Side-chain changes in a minibinder against an actinomycete Hsp90 ATPase activator homologue

The target is the Activator of Hsp90 ATPase homologue 1/2-like C-terminal domain-containing protein from Actinomycetes.

Target sequence: MAAPDREYTITVVLDAPRETVFRAWTDPESFTQWFGPRGFTTPLPTTSLDVRPGGAWSAVLVSPDGAKAPLGGVYHEVAAPERLVFTTGDPGNTEGAPASVAAVTLDDLGDGRTEMRFHQAGYNTDEAHAEAAKAGWLQFFDRLAEHVAAS

Starting minibinder: RRYTEEDRREFLRKVFRVIREEFGEEFQRRFFKAVLRVLLANPELNELVGRAPRLSPEEYDEVVDEFIDALARRTDLPPDVLERLRRRLKELR

Co-folded model of the target and the binder:
């Protein structure tokens, strides 16, 4: 496999057990509560997560006015409750768009908290696009933290 | 100061509504990507647009100007579209 054009790792500590965090990534009813930029929604009826190696996932980001940006990918690895590897692309992108492989690793901290390491390897991308993607994931993870702490 | 998710949604609703009404669905898709790129890459601007509904008319107009100028600098959106969006957002205050 060719080296990625850009890559980065985000590490966050979440106030929830690994099983809850893993479910937030893999259960559509949980996933749709946190995924996406603030101000946008990810409706459940248009979200499909076939969580198995080779399974597809898809979702649609919706603006407050109803504009839609589809995204999706394929799961490569699924090892509950500790690891998930999947492909993804930017919202609204299709053929020839930047793509990435994301890897989520969840470590039990022993006190009811989880350390989540998120690694993204980006292809067909430049510095500006990668910067926006990382900033986007950081914002999404603030929402994830709020979501799992409330559950 | 923090602002609510509803304040951000109110501003974004106006933006996307104007684009849909003036330029149609295909351009709205291109516009969606442009807005996300600018807001996600520029946290300070993103915070300012989230506060826009709570601002005085003068301060609101300044936020609109900064938002449109950021789109002009960071995207390939047509200048005539951006100037019409600027005008319409100020009218919808």
């Amino acid at each position: 496999m060719a080296a990625p054009d850009r890559e980065y790792t985000i590490t966050v500590v979440l106030d929830a057990p690994r099983e809850t965090v893993f479910r937030a990534w893999t259960d559509p009813e949980s996933f749709t509560q946190w995924f996406g930029p603030r101000g946008f929604t990810t409706p459940l009826p248009t979200t499909s997560l076939d969580v198995r190696p080779g399974g597809a996932w898809s979702a649609v980001l919706v603006s407050p006015d109803g504009a839609k940006a589809p995204l999706g990918g394929v799961y490569h690895e699924v090892a509950a409750p500790e690891r998930l590897v999947f492909t993804t692309g930017d919202p609204g992108n299709t053929e020839g768009a930047p793509a990435s492989v994301a890897a989520v690793t969840l470590d039990d901290l022993g006190d009811g908290r989880t350390e989540m390491r998120f690694h993204q390897a980006g292809y067909n991308t430049d510095e500006a696009h990668a910067e926006a993607a990382k900033a986007g994931w950081l914002q999404f993870f603030d929402r994830l933290a709020e979501h799992v702490a409330a559950s | 100061r923090r602002y609510t998710e509803e304040d951000r949604r109110e501003f974004l609703r106006k933006v996307f509504r104007v684009i849909r009404e003036e330029f149609g669905e295909e351009f709205q898709r291109r516009f969606f990507k442009a807005v996300l790129r600018v807001l996600l890459a520029n946290p300070e601007l993103n915070e300012l647009v989230g506060r826009a509904p709570r601002l005085s008319p003068e301060e609101y107009d300044e936020v609109v100007d900064e938002f449109i100028d950021a789109l002009a600098r960071r995207t390939d959106l047509p200048p005539d579209v951006l100037e019409r969006l600027r005008r319409r957002l100020k009218e919808l205050r």

All structures here, and every call on whether a change helps, hurts or preserves binding, are computed rather than measured.

The first variant combines Arg13Tyr in the binder's helix 1 with Asn46Gln in helix 3, and the predicted binding is weaker than for the starting design. Arg13 rests on the target's Pro64, and Asn46 only grazes the target's Gln139. The variant cannot be placed reliably on the target, so neither change can be singled out. The starting design remains the parent sequence, the best so far, on which the next variant is built.

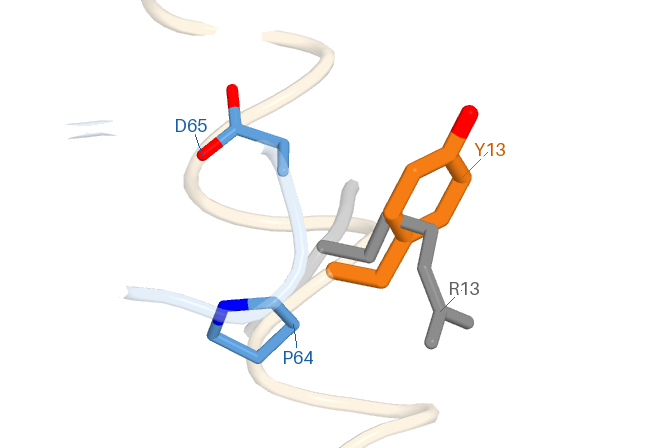
Arg13Tyr near the target's Pro64 and Asp65, with the old side chain in gray, the new one in orange and target residues in blue. Each close-up shows one of several predicted models, with close polar atoms joined by dashes; the text goes by what most predictions agree on, which may be fewer bonds.

When Val35Phe and Asn46Gln are applied together, contact with the target should strengthen. Glutamine is one methylene longer than asparagine and now hydrogen bonds to the target's Gln139. Position 35, in helix 2, has no stable target contact as either residue, while the binder's Leu12 gains packing against the target's Gly39. The extra reach is a plausible explanation, but Asn46Gln was also in the previous variant, so the credit stays with the pair. Both enter the parent sequence.

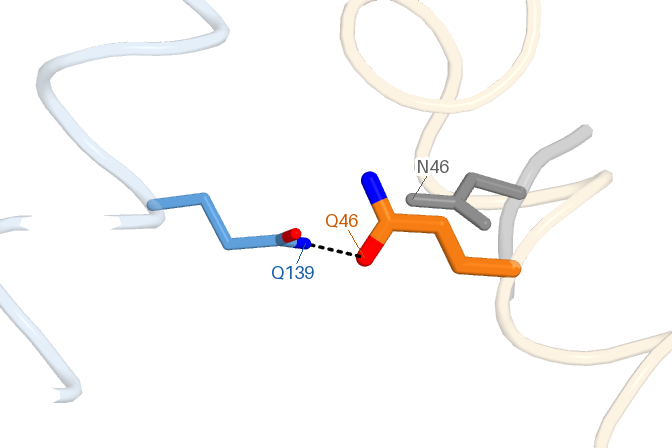
Asn46Gln beside the target's Gln139.

For the binder carrying Leu36Met, association is predicted to be less favorable than for the parent sequence. Leu36, in helix 2, packs against the target's Pro37, Phe40 and Pro91. Methionine keeps Pro37 and Phe40 but loses Pro91, and a new contact between the binder's Arg37 and the target's His129 does not compensate. Leucine's branched shape probably fits this nonpolar patch better than a flexible chain, and it stays.

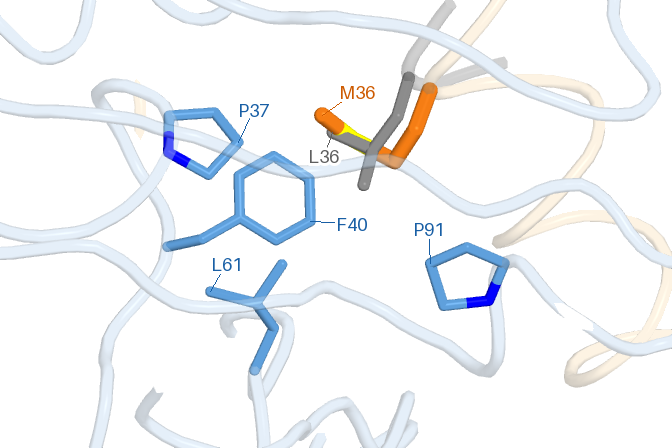
Leu36Met with the target's Pro37, Phe40, Leu61 and Pro91.

Phe32Tyr is expected to compromise affinity severely. Phe32 extends from helix 2 into a site formed by the target's Phe40, Leu61, Ser63, Ala67, Lys68 and Ala69. Adding just a hydroxyl leaves the complex without a dependable model. My inference is that this snug, largely nonpolar site cannot accommodate a polar group on the ring, so phenylalanine is retained.

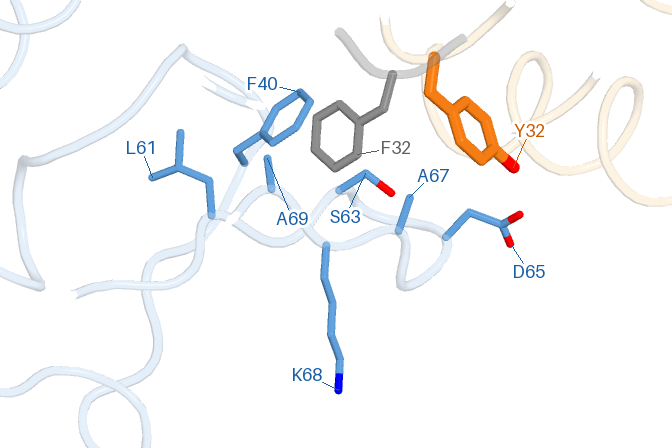
Phe32Tyr among the target's Phe40, Leu61, Ser63, Ala67, Lys68 and Ala69.

The binder with Arg9Tyr and Leu40Asn is predicted to fall far short of the parent sequence. Arg9, in helix 1, lies against the target's Gly39 and Pro64, while Leu40, in helix 2, covers the target's Pro37, Gly136 and Gln139. No convincing binding mode emerges. Replacing a long flexible cation with a ring could be costly, as could putting a polar amide where leucine packs, and both are dropped.

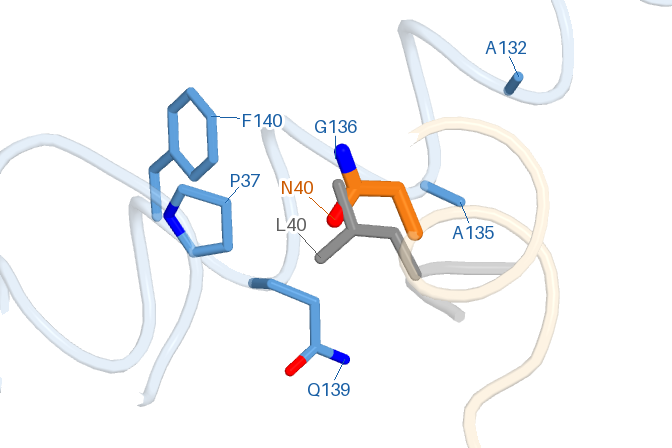
Leu40Asn near the target's Pro37, Gly136, Gln139 and Phe140.

With Arg1Ser and Arg13Tyr present, modelled binding appears enhanced. Position 1, at the binder's N-terminus, makes no lasting target contact before or after. Tyr13 packs on the target's Pro64 and Asp65, just as Arg13 does in the parent sequence. Aromatic rings often sit well on proline, but the contacts do not explain the gain. Tyr13 and Gln46 fared poorly together in the first variant, which lacked Phe35 and Ser1, so the surrounding sequence seems to matter. Both changes are carried forward.

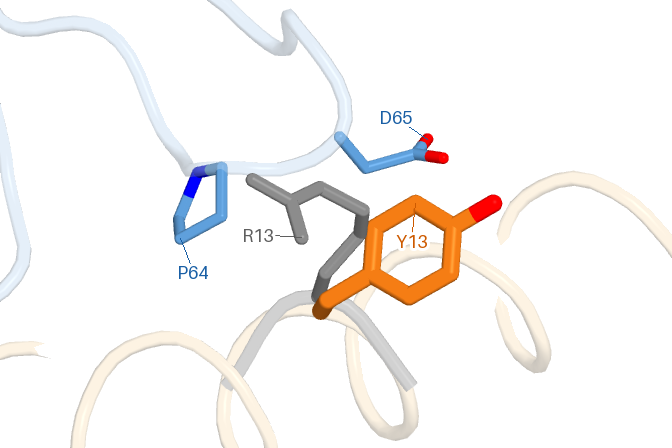
Arg13Tyr alongside the target's Pro64 and Asp65.

Next come Arg20Lys and Gln46Pro, and the computed call is weaker binding. Arg20, in helix 1, forms a salt bridge with the target's Asp65, which lysine hardly reaches despite having the same charge. Pro46 cannot make glutamine's hydrogen bond to the target's Gln139 and may also strain helix 3. The binder's Leu39 picks up the target's Pro37, but either lost polar contact could outweigh that. The parent sequence stands.

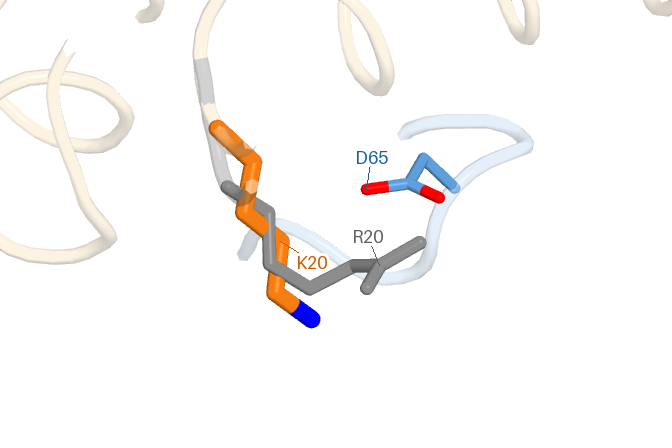
Arg20Lys next to the target's Asp65.

When Gln28Arg is applied, binding should stay about the same. Gln28, in helix 2, hydrogen bonds to the target's Asp65 and packs on its Ala67. Arginine keeps that packing, forms a salt bridge with Asp65 and hydrogen bonds to its backbone. The binder's Arg20 already pairs with this aspartate, so another cation may add little. With no clear gain, glutamine remains.

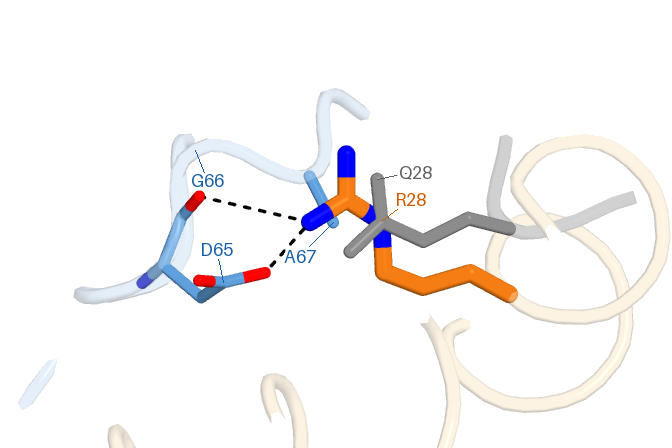
Gln28Arg with the target's Asp65, Gly66 and Ala67.

For the binder carrying Gln28Leu and Leu36Val, predicted association is strongly disfavored, and the docked arrangement becomes uncertain. Leucine at 28 has no donor to offer the target's Asp65. Valine at 36 is shorter and less suited to a helix than leucine, which in the current parent sequence packs on the target's Phe40. Either could be responsible, and neither is kept.

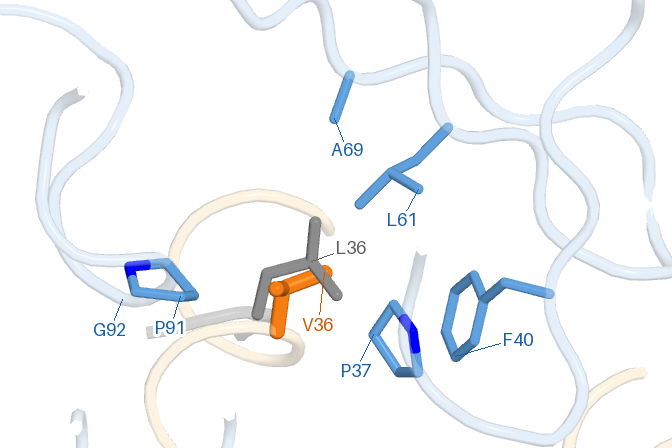
Leu36Val near the target's Pro37, Phe40, Leu61 and Pro91.

Gln28Ile together with Gln46Thr is expected to cut affinity sharply. Ile28 still packs on the target's Ala67 but loses the hydrogen bond to Asp65, and the shorter Thr46 only brushes the target's Gln139. A new backbone-mediated hydrogen bond between the binder's Arg17 and the target's Asp65 does not rescue the pair. This suggests that at least one of these positions needs a long polar side chain. Both glutamines stay.

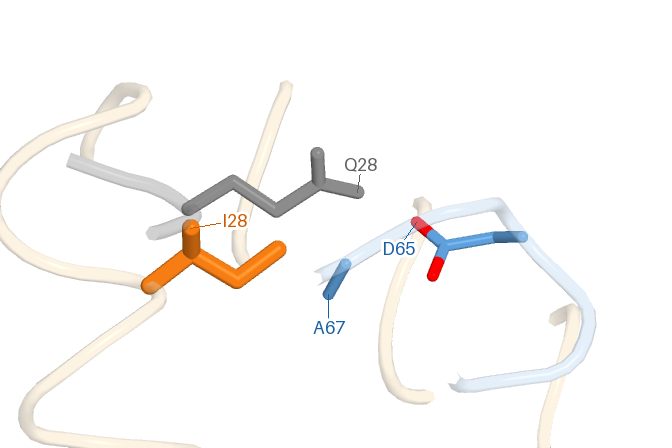
Gln28Ile beside the target's Asp65 and Ala67.

The binder with Leu39Ile and Leu40Phe underperforms the parent sequence in the prediction. In helix 2, Ile39 gives up leucine's faint contact with the target's Phe40. The binder's new Phe40 keeps leucine's contacts with the target's Pro37, Gly136 and Phe140 and adds Pro91 and Ala132. Touching more of the target is evidently no guarantee: the ring may be too bulky, or the beta-branched isoleucine may disturb the helix. Both leucines are retained.

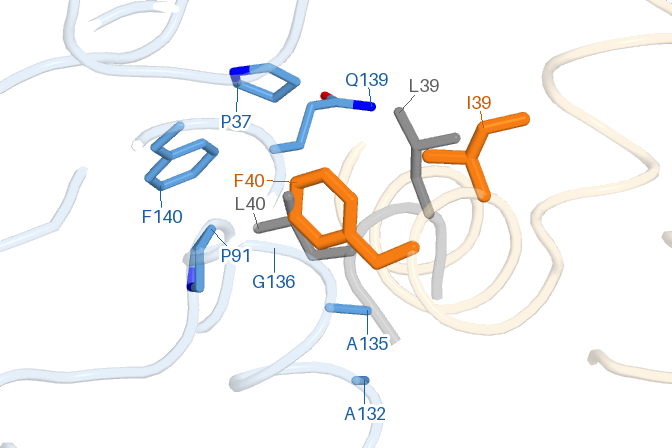
Leu40Phe and Leu39Ile near the target's Pro37, Pro91, Ala132, Gly136 and Phe140.

In the presence of Tyr13Ile and Phe35Met, computed binding appears greatly diminished, with no trustworthy placement on the target. In the parent sequence, Tyr13 covers the target's Pro64 and Asp65, and Phe35 just reaches the target's Phe40. Isoleucine may cover that loop less well than a longer side chain, or methionine may give the binder less internal support. The two effects cannot be separated, and both rings stay.

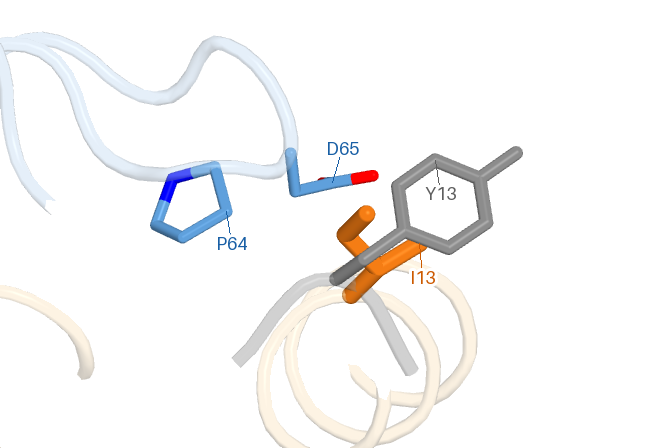
Tyr13Ile by the target's Pro64 and Asp65.

With Arg9Leu alone, the prediction is much weaker binding, again without a credible docked structure. Arg9 here hydrogen bonds to the backbone of the target's Gly39 while packing on Gly39 and Pro64. Leucine offers nonpolar surface but lacks both the reach and the donor group. Together with the earlier tyrosine variant, this suggests that the position needs arginine's long stem and polar tip, so Arg9 is kept.

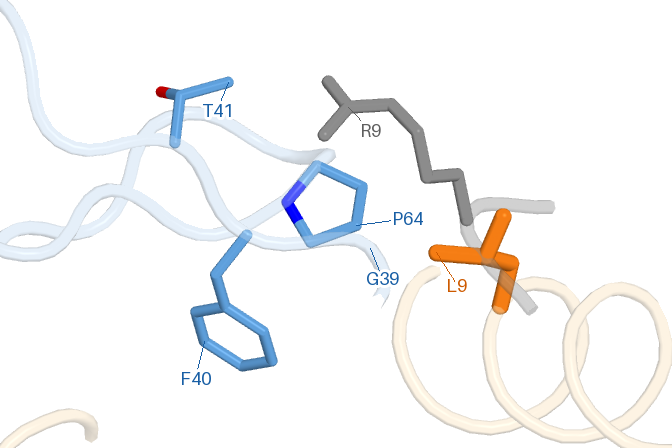
Arg9Leu with the target's Gly39, Phe40, Thr41 and Pro64.

When Ile68Val is applied, the hold on the target should tighten. Position 68 is in the binder's helix 4, and neither residue makes a persistent target contact, so the interface gives no explanation. Removing a methyl group may let the binder's helices settle differently. Val68 joins the parent sequence.

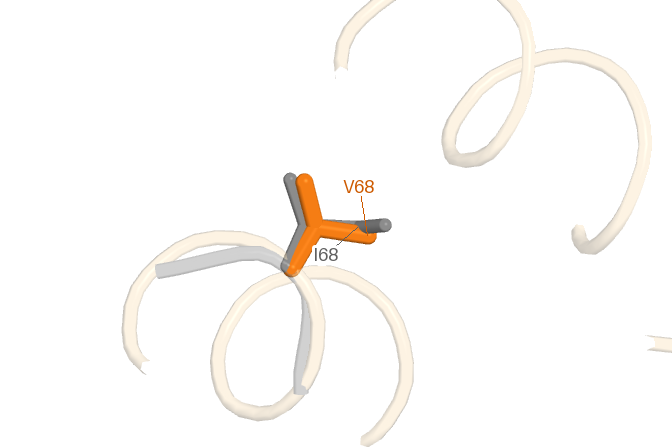
Ile68Val, with the old binder laid onto the new pose and no target residue close enough to draw.

For the binder carrying Leu12Val and Phe32His, association is predicted to be far less favorable, and its position on the target is unresolved. Leu12, in helix 1, packs on the target's Gly39, Phe40 and Pro64, and valine would reach less far. Histidine puts a smaller, polar ring into the site around the target's Phe40, Leu61 and Ala69. That fits the lesson of Phe32Tyr, although valine may share the blame. Both changes are discarded.

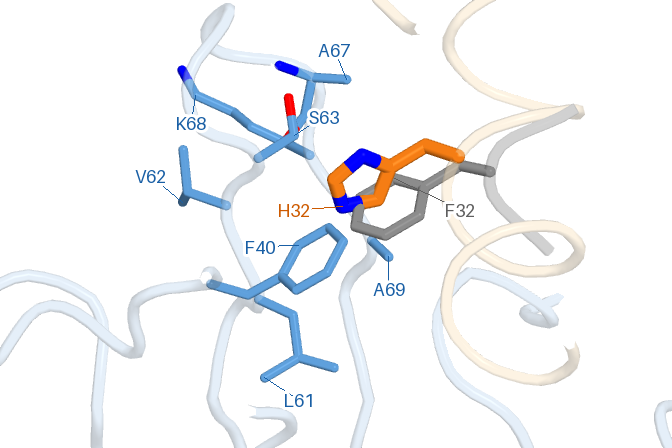
Phe32His near the target's Phe40, Leu61, Ser63 and Ala69, with the variant laid onto the earlier design's pose.

Val49Ile with Ser56Pro is expected to boost affinity. Neither position 49, in helix 3, nor position 56, in a loop, has a regular target contact before or after. New bonds appear elsewhere: the binder's Leu39 and Leu40 form backbone hydrogen bonds with the target's Gln139, and Gln46 bonds to the backbone of the target's Arg38. Fuller internal packing or a stiffer loop may seat the binder better. Both changes pass into the parent sequence.

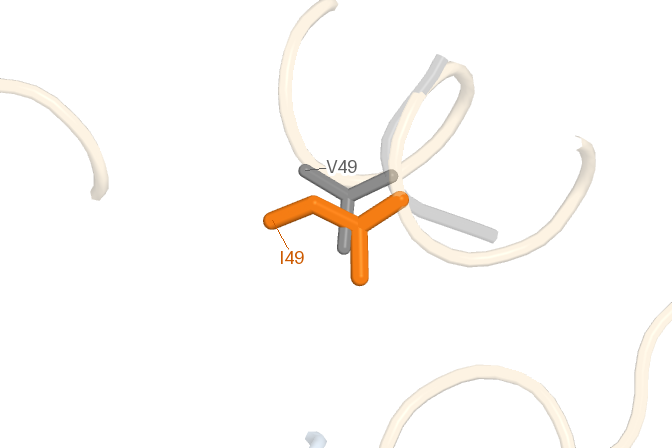
Val49Ile, with no target residue close enough to draw.

The binder with Gln28Glu and Arg29Ala is predicted to trail the parent sequence badly. Glu28 still packs on the target's Ala67 but places a negative charge beside Asp65, while position 29 has no consistent target contact either way. The binder's Arg20 gains a hydrogen bond to the Asp65 backbone, but its Arg8 loses the target's Gly39, and the backbone bonds to the target's Gln139 disappear. Repulsion is the likely cause, since glutamine and arginine both work at 28, though losing Arg29 may contribute. Neither change is adopted.

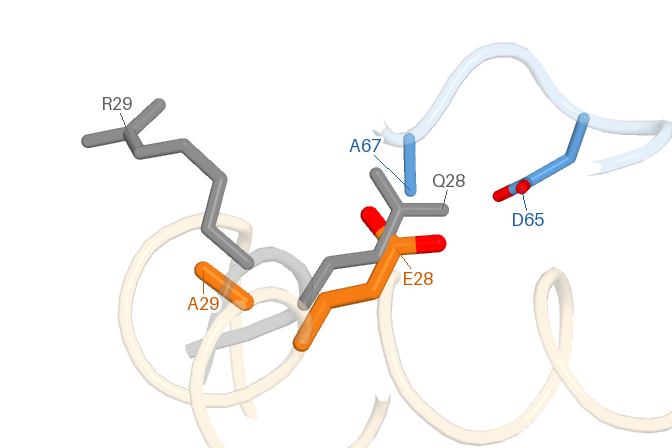
Gln28Glu and Arg29Ala, with the target's Asp65 and Ala67.

With Arg17Asp and Ala72Glu present, modelled binding appears much reduced. Arg17, in helix 1, only skims the target's Asp65, but aspartate brings a like charge close to it. Position 72, in helix 4, has no sustained target contact as either residue. The binder's Leu36 gains the target's Pro37, yet the backbone bonds to the target's Gln139 are again lost. Repulsion from Asp65 is plausible here too, though not isolated, and the parent sequence is unchanged.

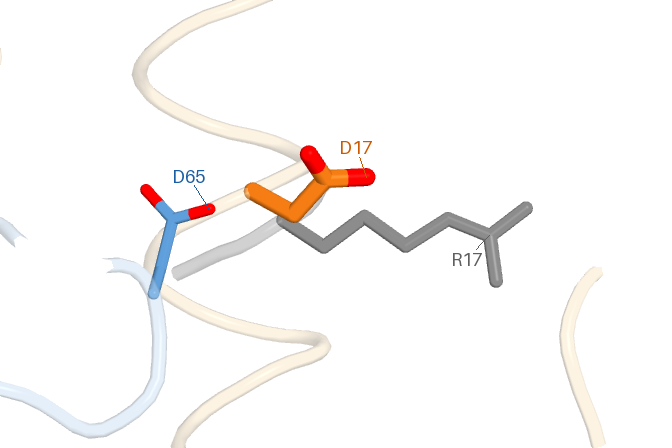
Arg17Asp close to the target's Asp65.

The best design overall is the variant that introduced Val49Ile and Ser56Pro, which also carries Arg1Ser, Arg13Tyr, Val35Phe, Asn46Gln and Ile68Val. It is predicted to bind far better than the starting design, with a confidently modelled interface.

Final sequence: SRYTEEDRREFLYKVFRVIREEFGEEFQRRFFKAFLRVLLANPELQELIGRAPRLPPEEYDEVVDEFVDALARRTDLPPDVLERLRRRLKELR

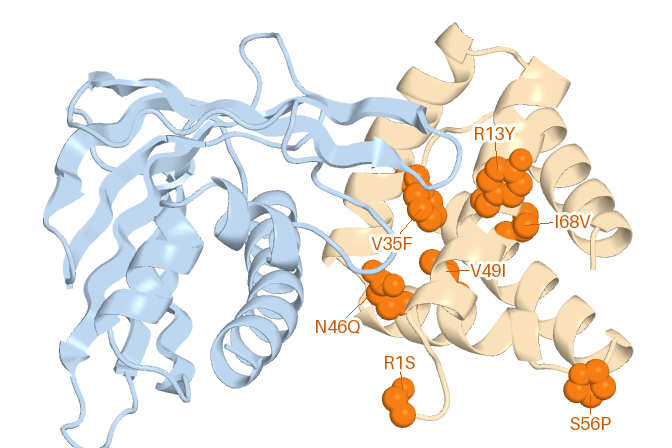
The whole final complex, with the target in pale blue, the binder in pale orange and the side chains that differ from the start as orange spheres.

For this target, the predictions favor a nonpolar center built around its Phe40. The binder supplies Phe32 for the site lined by the target's Leu61, Ala67 and Ala69, supported by its own Leu12, Phe16, Phe35, Leu36 and Leu39. The binder's Leu40 packs by the target's Pro37 and Gly136, and its backbone and that of Leu39 bond to the target's Gln139.

Around that center, the predictions favor long side chains that can donate hydrogen bonds: Arg9 to the backbone of the target's Gly39, Arg20 and glutamine or arginine at 28 to its Asp65, and Gln46 to its Gln139 or, in the final model, its Arg38 backbone. The binder's Tyr13 suits the target's Pro64 in this background. The predictions argue against polar rings at binder position 32, methionine at 36, nonpolar replacements at 9 and 28, and acidic residues near the target's Asp65, with the caution that several of these were tested only in pairs. Small changes within the binder's own fold are also worth trying, since some improve predicted binding without touching the target.